Q: The target is the phosphocarrier protein HPr from Coriobacteriaceae: MKSFAHTITDPVGLHARPAADLARFAASCASDVHVRKRGADKEVDAKSMLAIMSLGVRTHDAVEFSIEGETEADDAPALRAFCERTF

The starting antibody Fv, with heavy (HC) and light (LC) chains each numbered sequentially, is: VH: QVQLQQSGPGLVKPSQTLSLTCGISGDSITNTDYEWNWLRQSPSRGLEWLGRTYFDSKWSNDYAVSMKSRITINPDTSRNQFSLQLNSVTPEDTAVYYCARDPSLRKRRLTKYPSVWGRGTLVTVSS VL: QSVLTQPPSASGTPGQRVTISCSGSSSNFELMKINWYQQVPGKPPKLLIYYNKKRASGVSDRFSGSKSGTSASLAISGLQSEDEADYYCEAYDFRINEIVFGGGTKLTVL

Backbone model:
């Protein structure tokens, strides 16, 4: 399992469009990908737009990703780079 | 061994609807590990993805933006097949049309399930 | 409509190693997973490489894929006459939710 955190700088947080972009990118990864808002117990499937939106993540919140699977060593850096470019 | 078998007319007149069917043997169209695609290929445009249908507790479709106003892909679970309808065709729609099974992006371990393609159907749009 | 760019042709002689490139015009390319297909005339495309570098089942180890930055490559070592075909790169473009193909590369074996 690989994990990392990212602070959201997108002005609308992880709502509608950013949530859809995250879900589509995570779905392109062969690993299982989960995300939670830092400090919260709720962890959801990052491949589901609706699940991501249910976290209520706002601008400047930190989220934590967990990546698990055969390709996790490749998928975790890719997801981090995606987050840095997109949120 | 999974095979895709395409059928449908090879000649369609302009302004009419192009209709093709892809039958599936060796797998079920409701297999949630896969998505069911239509593509086409012509000398001028090369390979183009047209759209897909897939089952994940319900049926969903995704279409290429360029085709979205004219395309319909329908699954038929009772016959284990899926169809393509493309409305209002012009000669620019002349191509070899393919159906293909690809691993589902949502449930996927891409290392196990390579894509499978039908043999292709040449469809000519001409008066 | 090609988001992915390939040279239109490539050539080599039997026994040589050839490479075919695939590049994208946007920063999204670095995040895409590149697949490679071989198409012999009159037949449908056949998957060679997926997830940038993994060989499909039954594909010779003479075929390999790599990806670095804004470019991906298909390499064919020990070139054989039956390798003469068209080669396509392909990816899922997550921003538009579509499958996109390169324009194809016609490989000639001299």
């Amino acid at each position: 399992m690989k994990s990392f955190a990212h602070t959201i700088t997108d002005p609308v947080g992880l709502h509608a469009r950013p949530a859809a972009d995250l879900a589509r990118f995570a779905a392109s990864c062969a690993s299982d990908v989960h995300v939670r808002k830092r400090g919260a117990d709720k962890e959801v499937d990052a491949k589901s737009m609706l699940a991501i939106m249910s976290l209520g993540v706002r601008t400047h919140d930190a989220v934590e990703f967990s990546i698990e699977g055969e390709t996790e060593a490749d998928d975790a850096p890719a997801l981090r780079a995606f987050c840095e470019r997109t949120f | 061994q999974v095979q895709l078998q395409q059928s449908g007319p090879g000649l369609v007149k302009p302004s009419q609807t192009l209709s093709l069917t892809c039958g599936i043997s060796g797998d079920s169209i409701t297999n949630t590990d896969y998505e069911w695609n239509w593509l086409r290929q012509s000398p001028s445009r090369g390979l183009e993805w047209l759209g897909r249908t897939y089952f994940d507790s319900k049926w969903s479709n995704d279409y290429a933006v360029s085709m979205k106003s004219r395309i319909t892909i329908n699954p038929d679970t009772s016959r284990n097949q899926f169809s393509l309808q493309l409305n209002s065709v012009t000669p620019e729609d002349t191509a070899v049309y393919y159906c293909a099974r690809d691993p589902s992006l949502r449930k996927r371990r891409l290392t196990k399930y390579p894509s499978v393609w039908g043999r292709g159907t040449l469809v000519t749009v001409s008066s | 409509q090609s988001v992915l760019t390939q040279p239109p042709s490539a050539s080599g002689t039997p026994g040589q190693r050839v490479t075919i490139s695939c590049s994208g015009s946007s920063s999204n390319f670095e995040l895409m997973k590149i697949n490679w297909y071989q198409q012999v005339p009159g037949k449908p495309p056949k998957l060679l490489i997926y997830y940038n570098k993994k060989r499909a089942s039954g594909v010779s180890d003479r075929f390999s894929g790599s990806k670095s930055g804004t470019s991906a490559s298909l390499a064919i070592s020990g070139l054989q006459s039956e390798d003469e075909a068209d080669y396509y790169c392909e990816a899922y473009d997550f921003r538009i939710n579509e499958i996109v193909f390169g324009g194809g590369t016609k490989l000639t074996v001299l």

A: All structures here are computed rather than measured, as is every verdict on whether an edit helps, harms or preserves binding.

Q: HC L105, in CDR-H3, only grazes target A27. What does HC L105D do?

A: The candidate ranks far worse, and the model cannot place it reliably on the target. A charged carboxylate is probably costly beside an alanine, which offers it no partner.

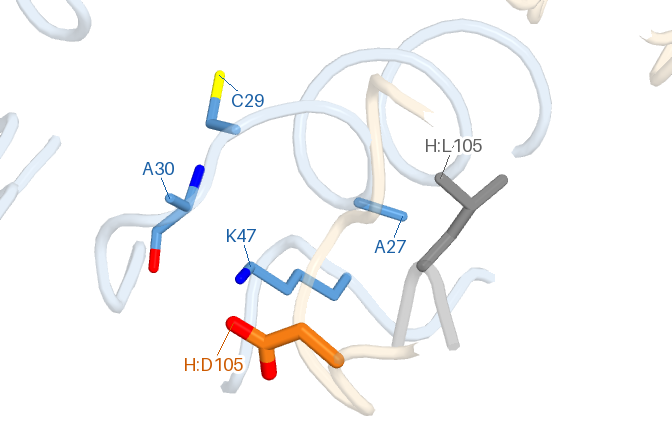
HC L105D near target A27, C29, A30 and K47, with the old side chain gray, the new one orange and target residues blue. The close-ups each come from a single predicted structure, whose polar contacts are dashed; the discussion ignores those that don't recur across predictions.

Q: In CDR-L1, LC S27 makes a backbone hydrogen bond to target R85, LC E30 forms a salt bridge with that arginine, and LC L31 rests on target F25 and F82. What about LC S27K, E30Y and L31K together?

A: Predicted binding is much weaker, with no dependable pose. Losing an acid and adding two lysines near an arginine and two aromatic rings plausibly hurts, though the edits cannot be judged separately.

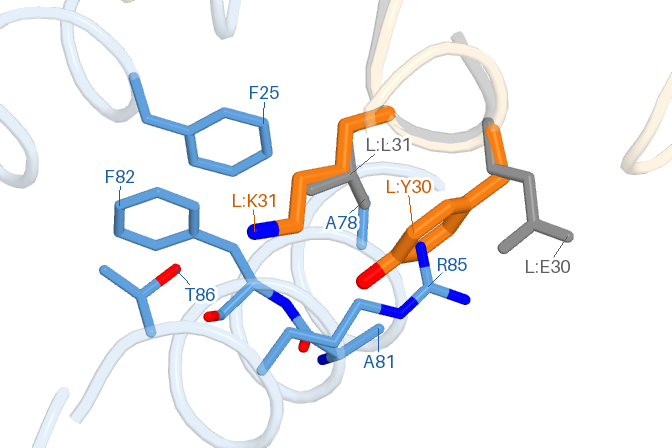
LC L31K and E30Y with target F25, F82 and R85.

Q: Next come HC L105Y, HC R106Q and LC Y51H. The HC residues brush target A27 and K47, respectively. LC Y51, in CDR-L2, packs against target A30 and T71 and hydrogen-bonds to D75 and the A30 backbone.

A: This candidate is far less likely to bind, by the model, and its placement is uncertain. Histidine may be too short to replace tyrosine's bonds, but the HC edits could also contribute.

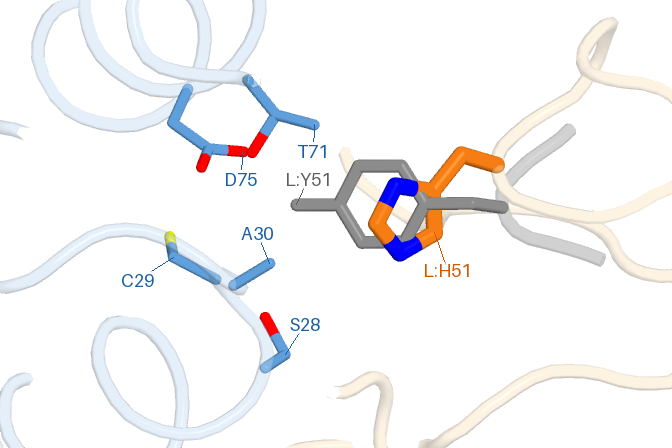
LC Y51H with target A30, T71 and D75.

Q: What if HC R106P and LC Y51L join LC F94Q, in CDR-L3, where the phenylalanine lies against target R24, F25 and F82?

A: The combination is predicted to destabilize the complex severely, leaving no trustworthy pose. Two aromatic contacts are replaced at once and proline constrains the HC loop, so several causes are possible.

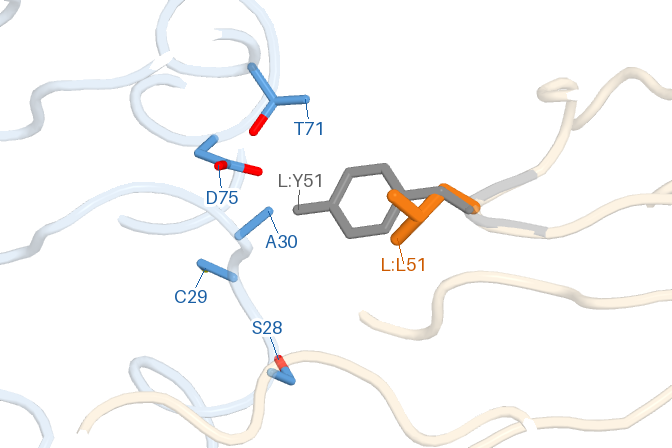
LC Y51L with target A30, T71 and D75.

Q: LC N28, in CDR-L1, has no consistent contact with the target. How does LC N28F fare?

A: It ranks better and becomes the current lead. The new ring packs against target R85. An aromatic face suits arginine's flat guanidinium group and aliphatic stem, which probably explains the gain.

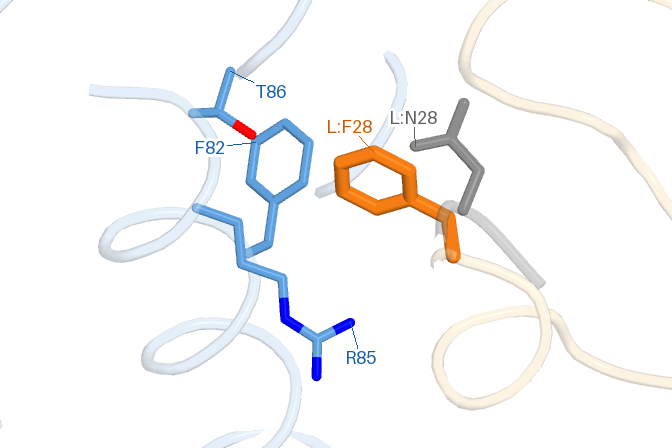
LC N28F with target F82, R85 and T86.

Q: In this lead, HC R108 touches target D32 and forms a salt bridge with D45. LC Y92 sits on target S28, and LC F94 adds a backbone hydrogen bond with target R24 to its packing. What follows from HC R108L, LC Y92M and LC F94V?

A: The modelled interface deteriorates sharply. HC L108 barely reaches target A30, LC M92 has no steady contact, and LC V94 just skims target F25. LC N97 also loses its packing on target R24, while LC Y51 gains some on target D75. The loss of both CDR-L3 rings is a likely contributor.

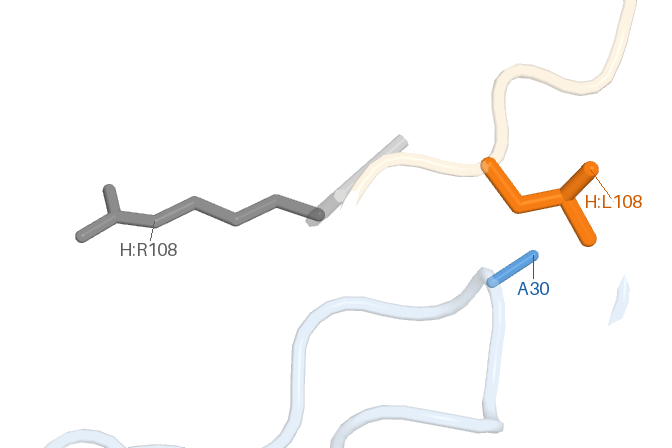
HC R108L with target A30.

Q: And HC R108K alone, at the arginine that contacts target D32 and D45?

A: The ranking is essentially unchanged, so the current lead stays. Lysine still touches target D32 but loses the D45 salt bridge, suggesting that this bridge adds little.

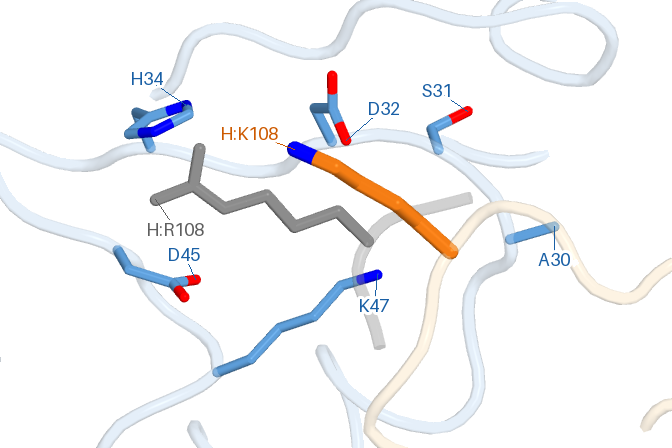
HC R108K with target D32 and D45.

Q: Suppose HC R108K comes with HC R106G and LC S27D. In the current lead, HC R106 hydrogen-bonds to the backbone of target K47, and LC S27 has its backbone bond to target R85.

A: Predicted binding is stronger, and all three edits carry forward. HC G106 makes a backbone-to-backbone hydrogen bond with target A27, and HC L105 now packs on that alanine. LC D27 keeps the bond to target R85, HC K108 only brushes target C29 and A30, and LC F94 stops packing on target R24. Glycine may let the loop settle closer, and aspartate may complement the arginine's charge, but neither is isolated here.

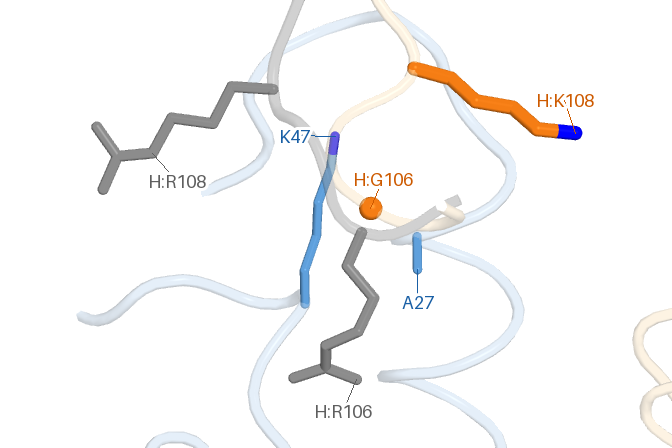
HC R108K and R106G with target A27 and K47.

Q: What does LC Y51L do by itself, replacing the tyrosine that contacts target A30, T71 and D75?

A: The candidate ranks far below the current lead and has no reliable pose. This single edit shows how much the model depends on the tyrosine. Leucine remains hydrophobic, but it presumably cannot make up for the flat ring and hydrogen-bonding hydroxyl.

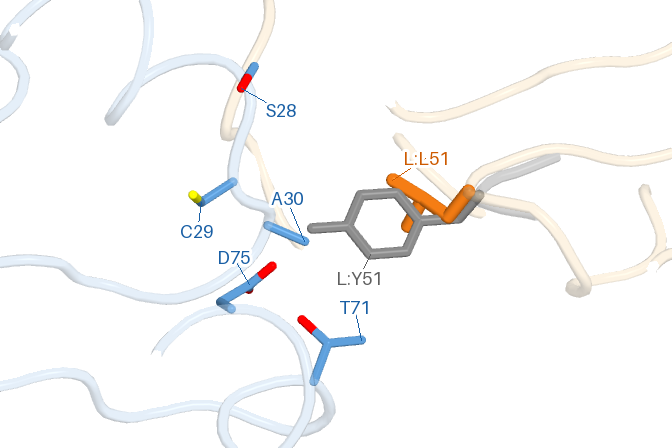
LC Y51L with target S28, C29, A30, T71 and D75.

Q: HC L105 now packs on target A27 and S28, while LC F28 and E30 both lie against target R85, the latter with its salt bridge. How about HC L105M, LC F28H and LC E30W?

A: By the model, binding becomes much less likely. HC M105 keeps only target A27, and LC H28 makes no lasting contact. LC W30 packs on target A81 and R85, but the salt bridge is gone, as is LC D27's backbone bond. Extra bulk apparently does not replace the interactions around that arginine.

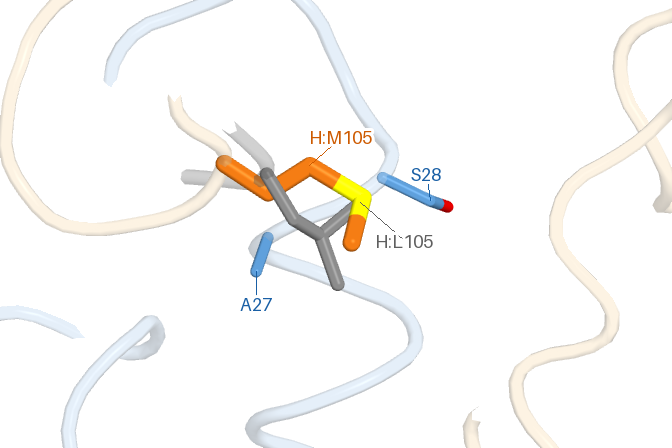
HC L105M with target A27 and S28.

Q: LC L31 covers target F25, A78 and F82, LC K53 forms a salt bridge with target D74, and LC F94 shares the two target phenylalanines. What happens with LC L31Q, K53L and F94I?

A: Predicted binding weakens greatly, and no convincing pose emerges. The edits put a polar group on a hydrophobic patch, remove a charge pair and shrink a ring to a branched chain. Any of these could be responsible.

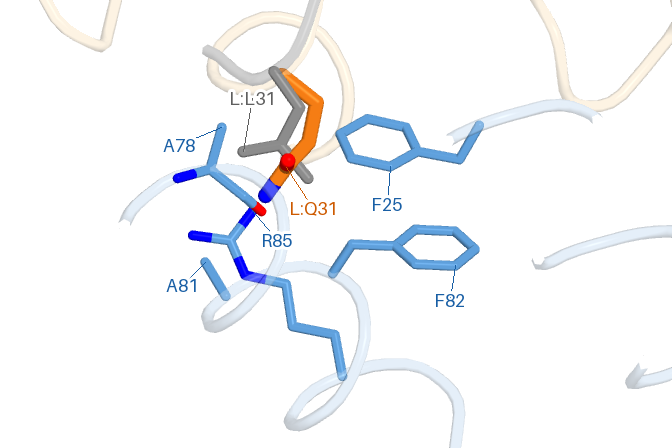
LC L31Q with target F25, A78 and F82.

Q: Now take LC K33Q, Y51S and R95W. LC K33 lightly touches target F25, S28, C29 and D75, LC Y51 bonds to target A30 and D75, and LC R95 grazes target R24.

A: The result ranks far worse, without a credible placement. Serine has a hydroxyl but probably lacks the reach to use it as tyrosine does. The other edits' effects remain unknown.

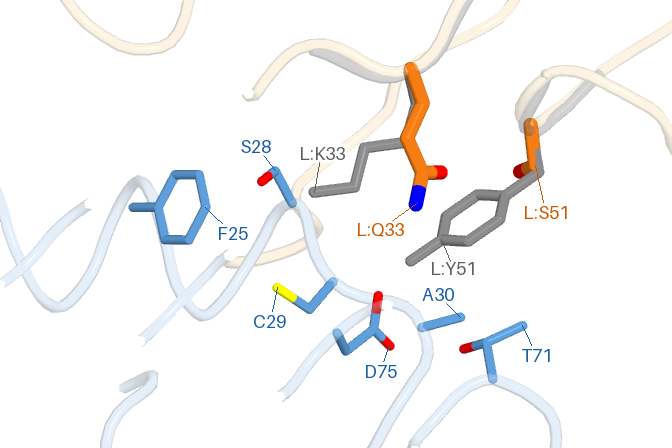
LC Y51S and K33Q with target F25, S28, A30 and D75.

Q: HC R109 has no steady target contact. What if HC R109K accompanies LC Y51Q and F94D, at the rings touching target A30 and T71, and F25 and F82, respectively?

A: These edits are predicted to destabilize the complex greatly, and the pose is unresolved. Glutamine lacks tyrosine's broad face, and aspartate would bring charge against hydrophobic rings, making the LC edits the likelier causes.

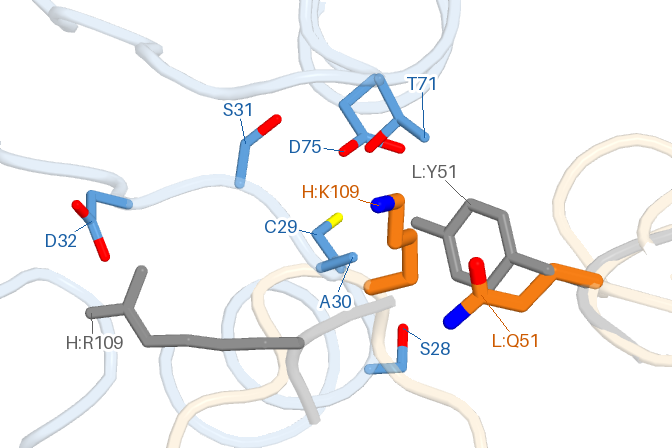
LC Y51Q and HC R109K with target A30, D32, T71 and D75.

Q: HC G106 holds the backbone bond to target A27. What does HC G106K do?

A: It ranks worse than the current lead. Lysine finds no steady contact, and HC L105 loses its packing on target A27. This supports the idea that a long side chain here hinders the loop's close approach.

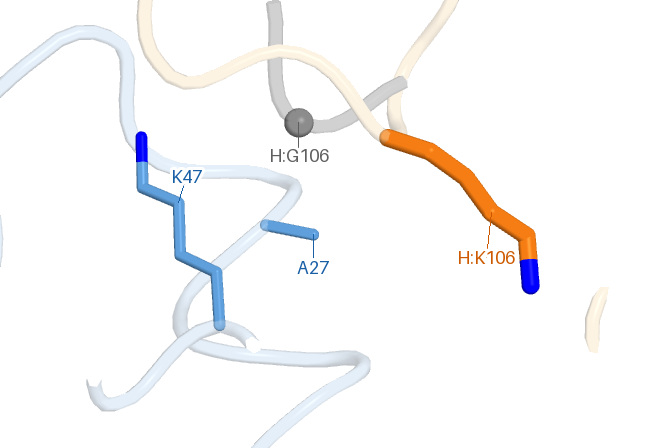
HC G106K with target A27 and K47.

Q: What about HC L105F and G106Y, at the pair contacting target A27, together with LC F94I, beside target F25 and F82?

A: The model finds this candidate far less likely to bind and cannot settle on a pose. Two new rings may crowd the HC loop, while isoleucine may cover the target's phenylalanines poorly.

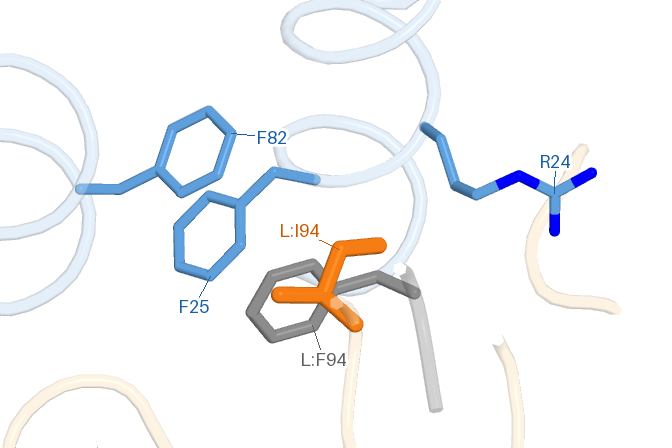
LC F94I with target R24, F25 and F82.

Q: Neither HC R109 nor HC P114 contacts the target consistently, while LC K54, in CDR-L2, forms a salt bridge with target E70. How do HC R109K, HC P114S and LC K54F fare?

A: The modelled interface improves, making this the current lead. LC F54 trades the salt bridge for packing on target T71, and both HC positions remain without steady contacts. A ring against threonine may be worth more than an exposed charge pair, although the HC edits could help indirectly through loop shape.

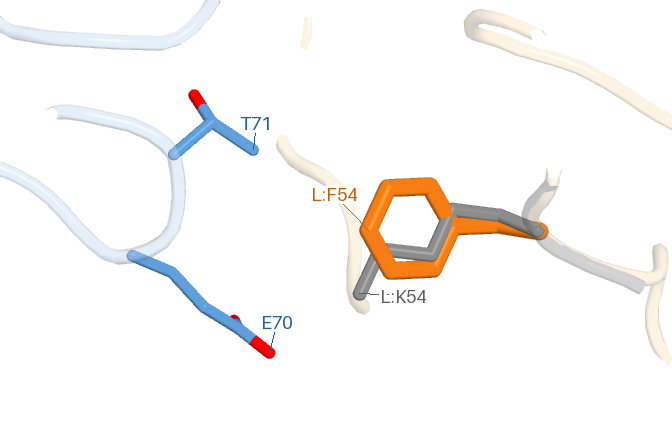
LC K54F with target E70 and T71.

Q: HC G106 bonds to target A27, HC L110 packs on target A30, E70 and T71, and LC L31 covers target F25, A78 and F82. What comes of HC G106R, HC L110I and LC L31I?

A: Predicted binding is weaker. HC R106 only skims target A27 and K47, and HC L105 again loses its packing on target A27. HC I110 loses target E70, and LC E30 packs less on target R85, while LC I31 keeps all three partners. The resemblance to HC G106K points toward the lost glycine, without proving it.

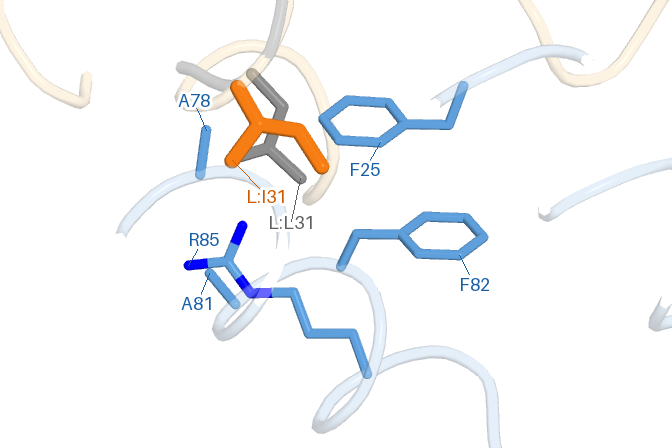
LC L31I with target F25, A78 and F82.

Q: Which design comes out best overall?

A: The one carrying HC R106G, R108K, R109K and P114S with LC S27D, N28F and K54F. It ranks far better than the start and has a confidently predicted interface: VH: QVQLQQSGPGLVKPSQTLSLTCGISGDSITNTDYEWNWLRQSPSRGLEWLGRTYFDSKWSNDYAVSMKSRITINPDTSRNQFSLQLNSVTPEDTAVYYCARDPSLGKKKLTKYSSVWGRGTLVTVSS VL: QSVLTQPPSASGTPGQRVTISCSGSSDFFELMKINWYQQVPGKPPKLLIYYNKFRASGVSDRFSGSKSGTSASLAISGLQSEDEADYYCEAYDFRINEIVFGGGTKLTVL

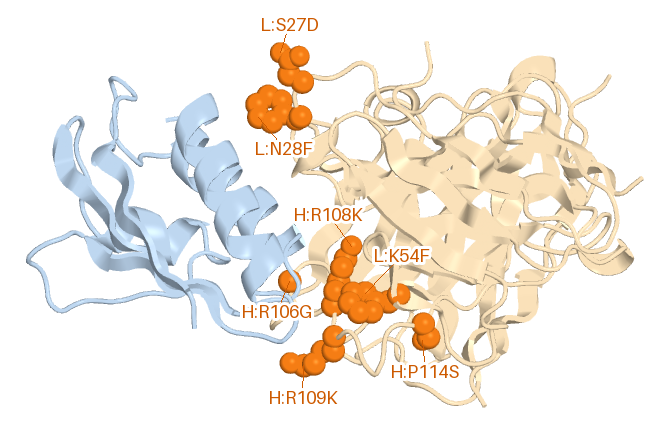
The final complex, with the target pale blue, the binder pale orange and side chains that differ from the start as orange spheres.

Q: What does this target want from a binder?

A: The predictions favor an interface carried mainly by the light chain. LC Y51 supplies a ring against target C29, A30 and T71, with hydrogen bonds to D75 and the A30 backbone. Hydrophobic LC L31 and aromatic LC F94 cover target F25 and F82, though those positions were changed only in combinations. Target R85 is best met by the ring of LC F28 and the acid of LC E30, with a backbone bond from LC D27. Around these, LC K53 pairs with target D74, LC F54 rests on target T71, and LC Y92 and K33 meet target S28.

In CDR-H3, the predictions favor glycine at HC 106 for a close backbone approach to target A27, with the leucines at HC 105 and 110 packing nearby. The salt bridges to target D45 and E70 appear dispensable. The predictions argue against replacing LC Y51 or F94, bringing polar or charged groups onto the target's phenylalanines, placing an acid at HC 105, or putting a long side chain at HC 106.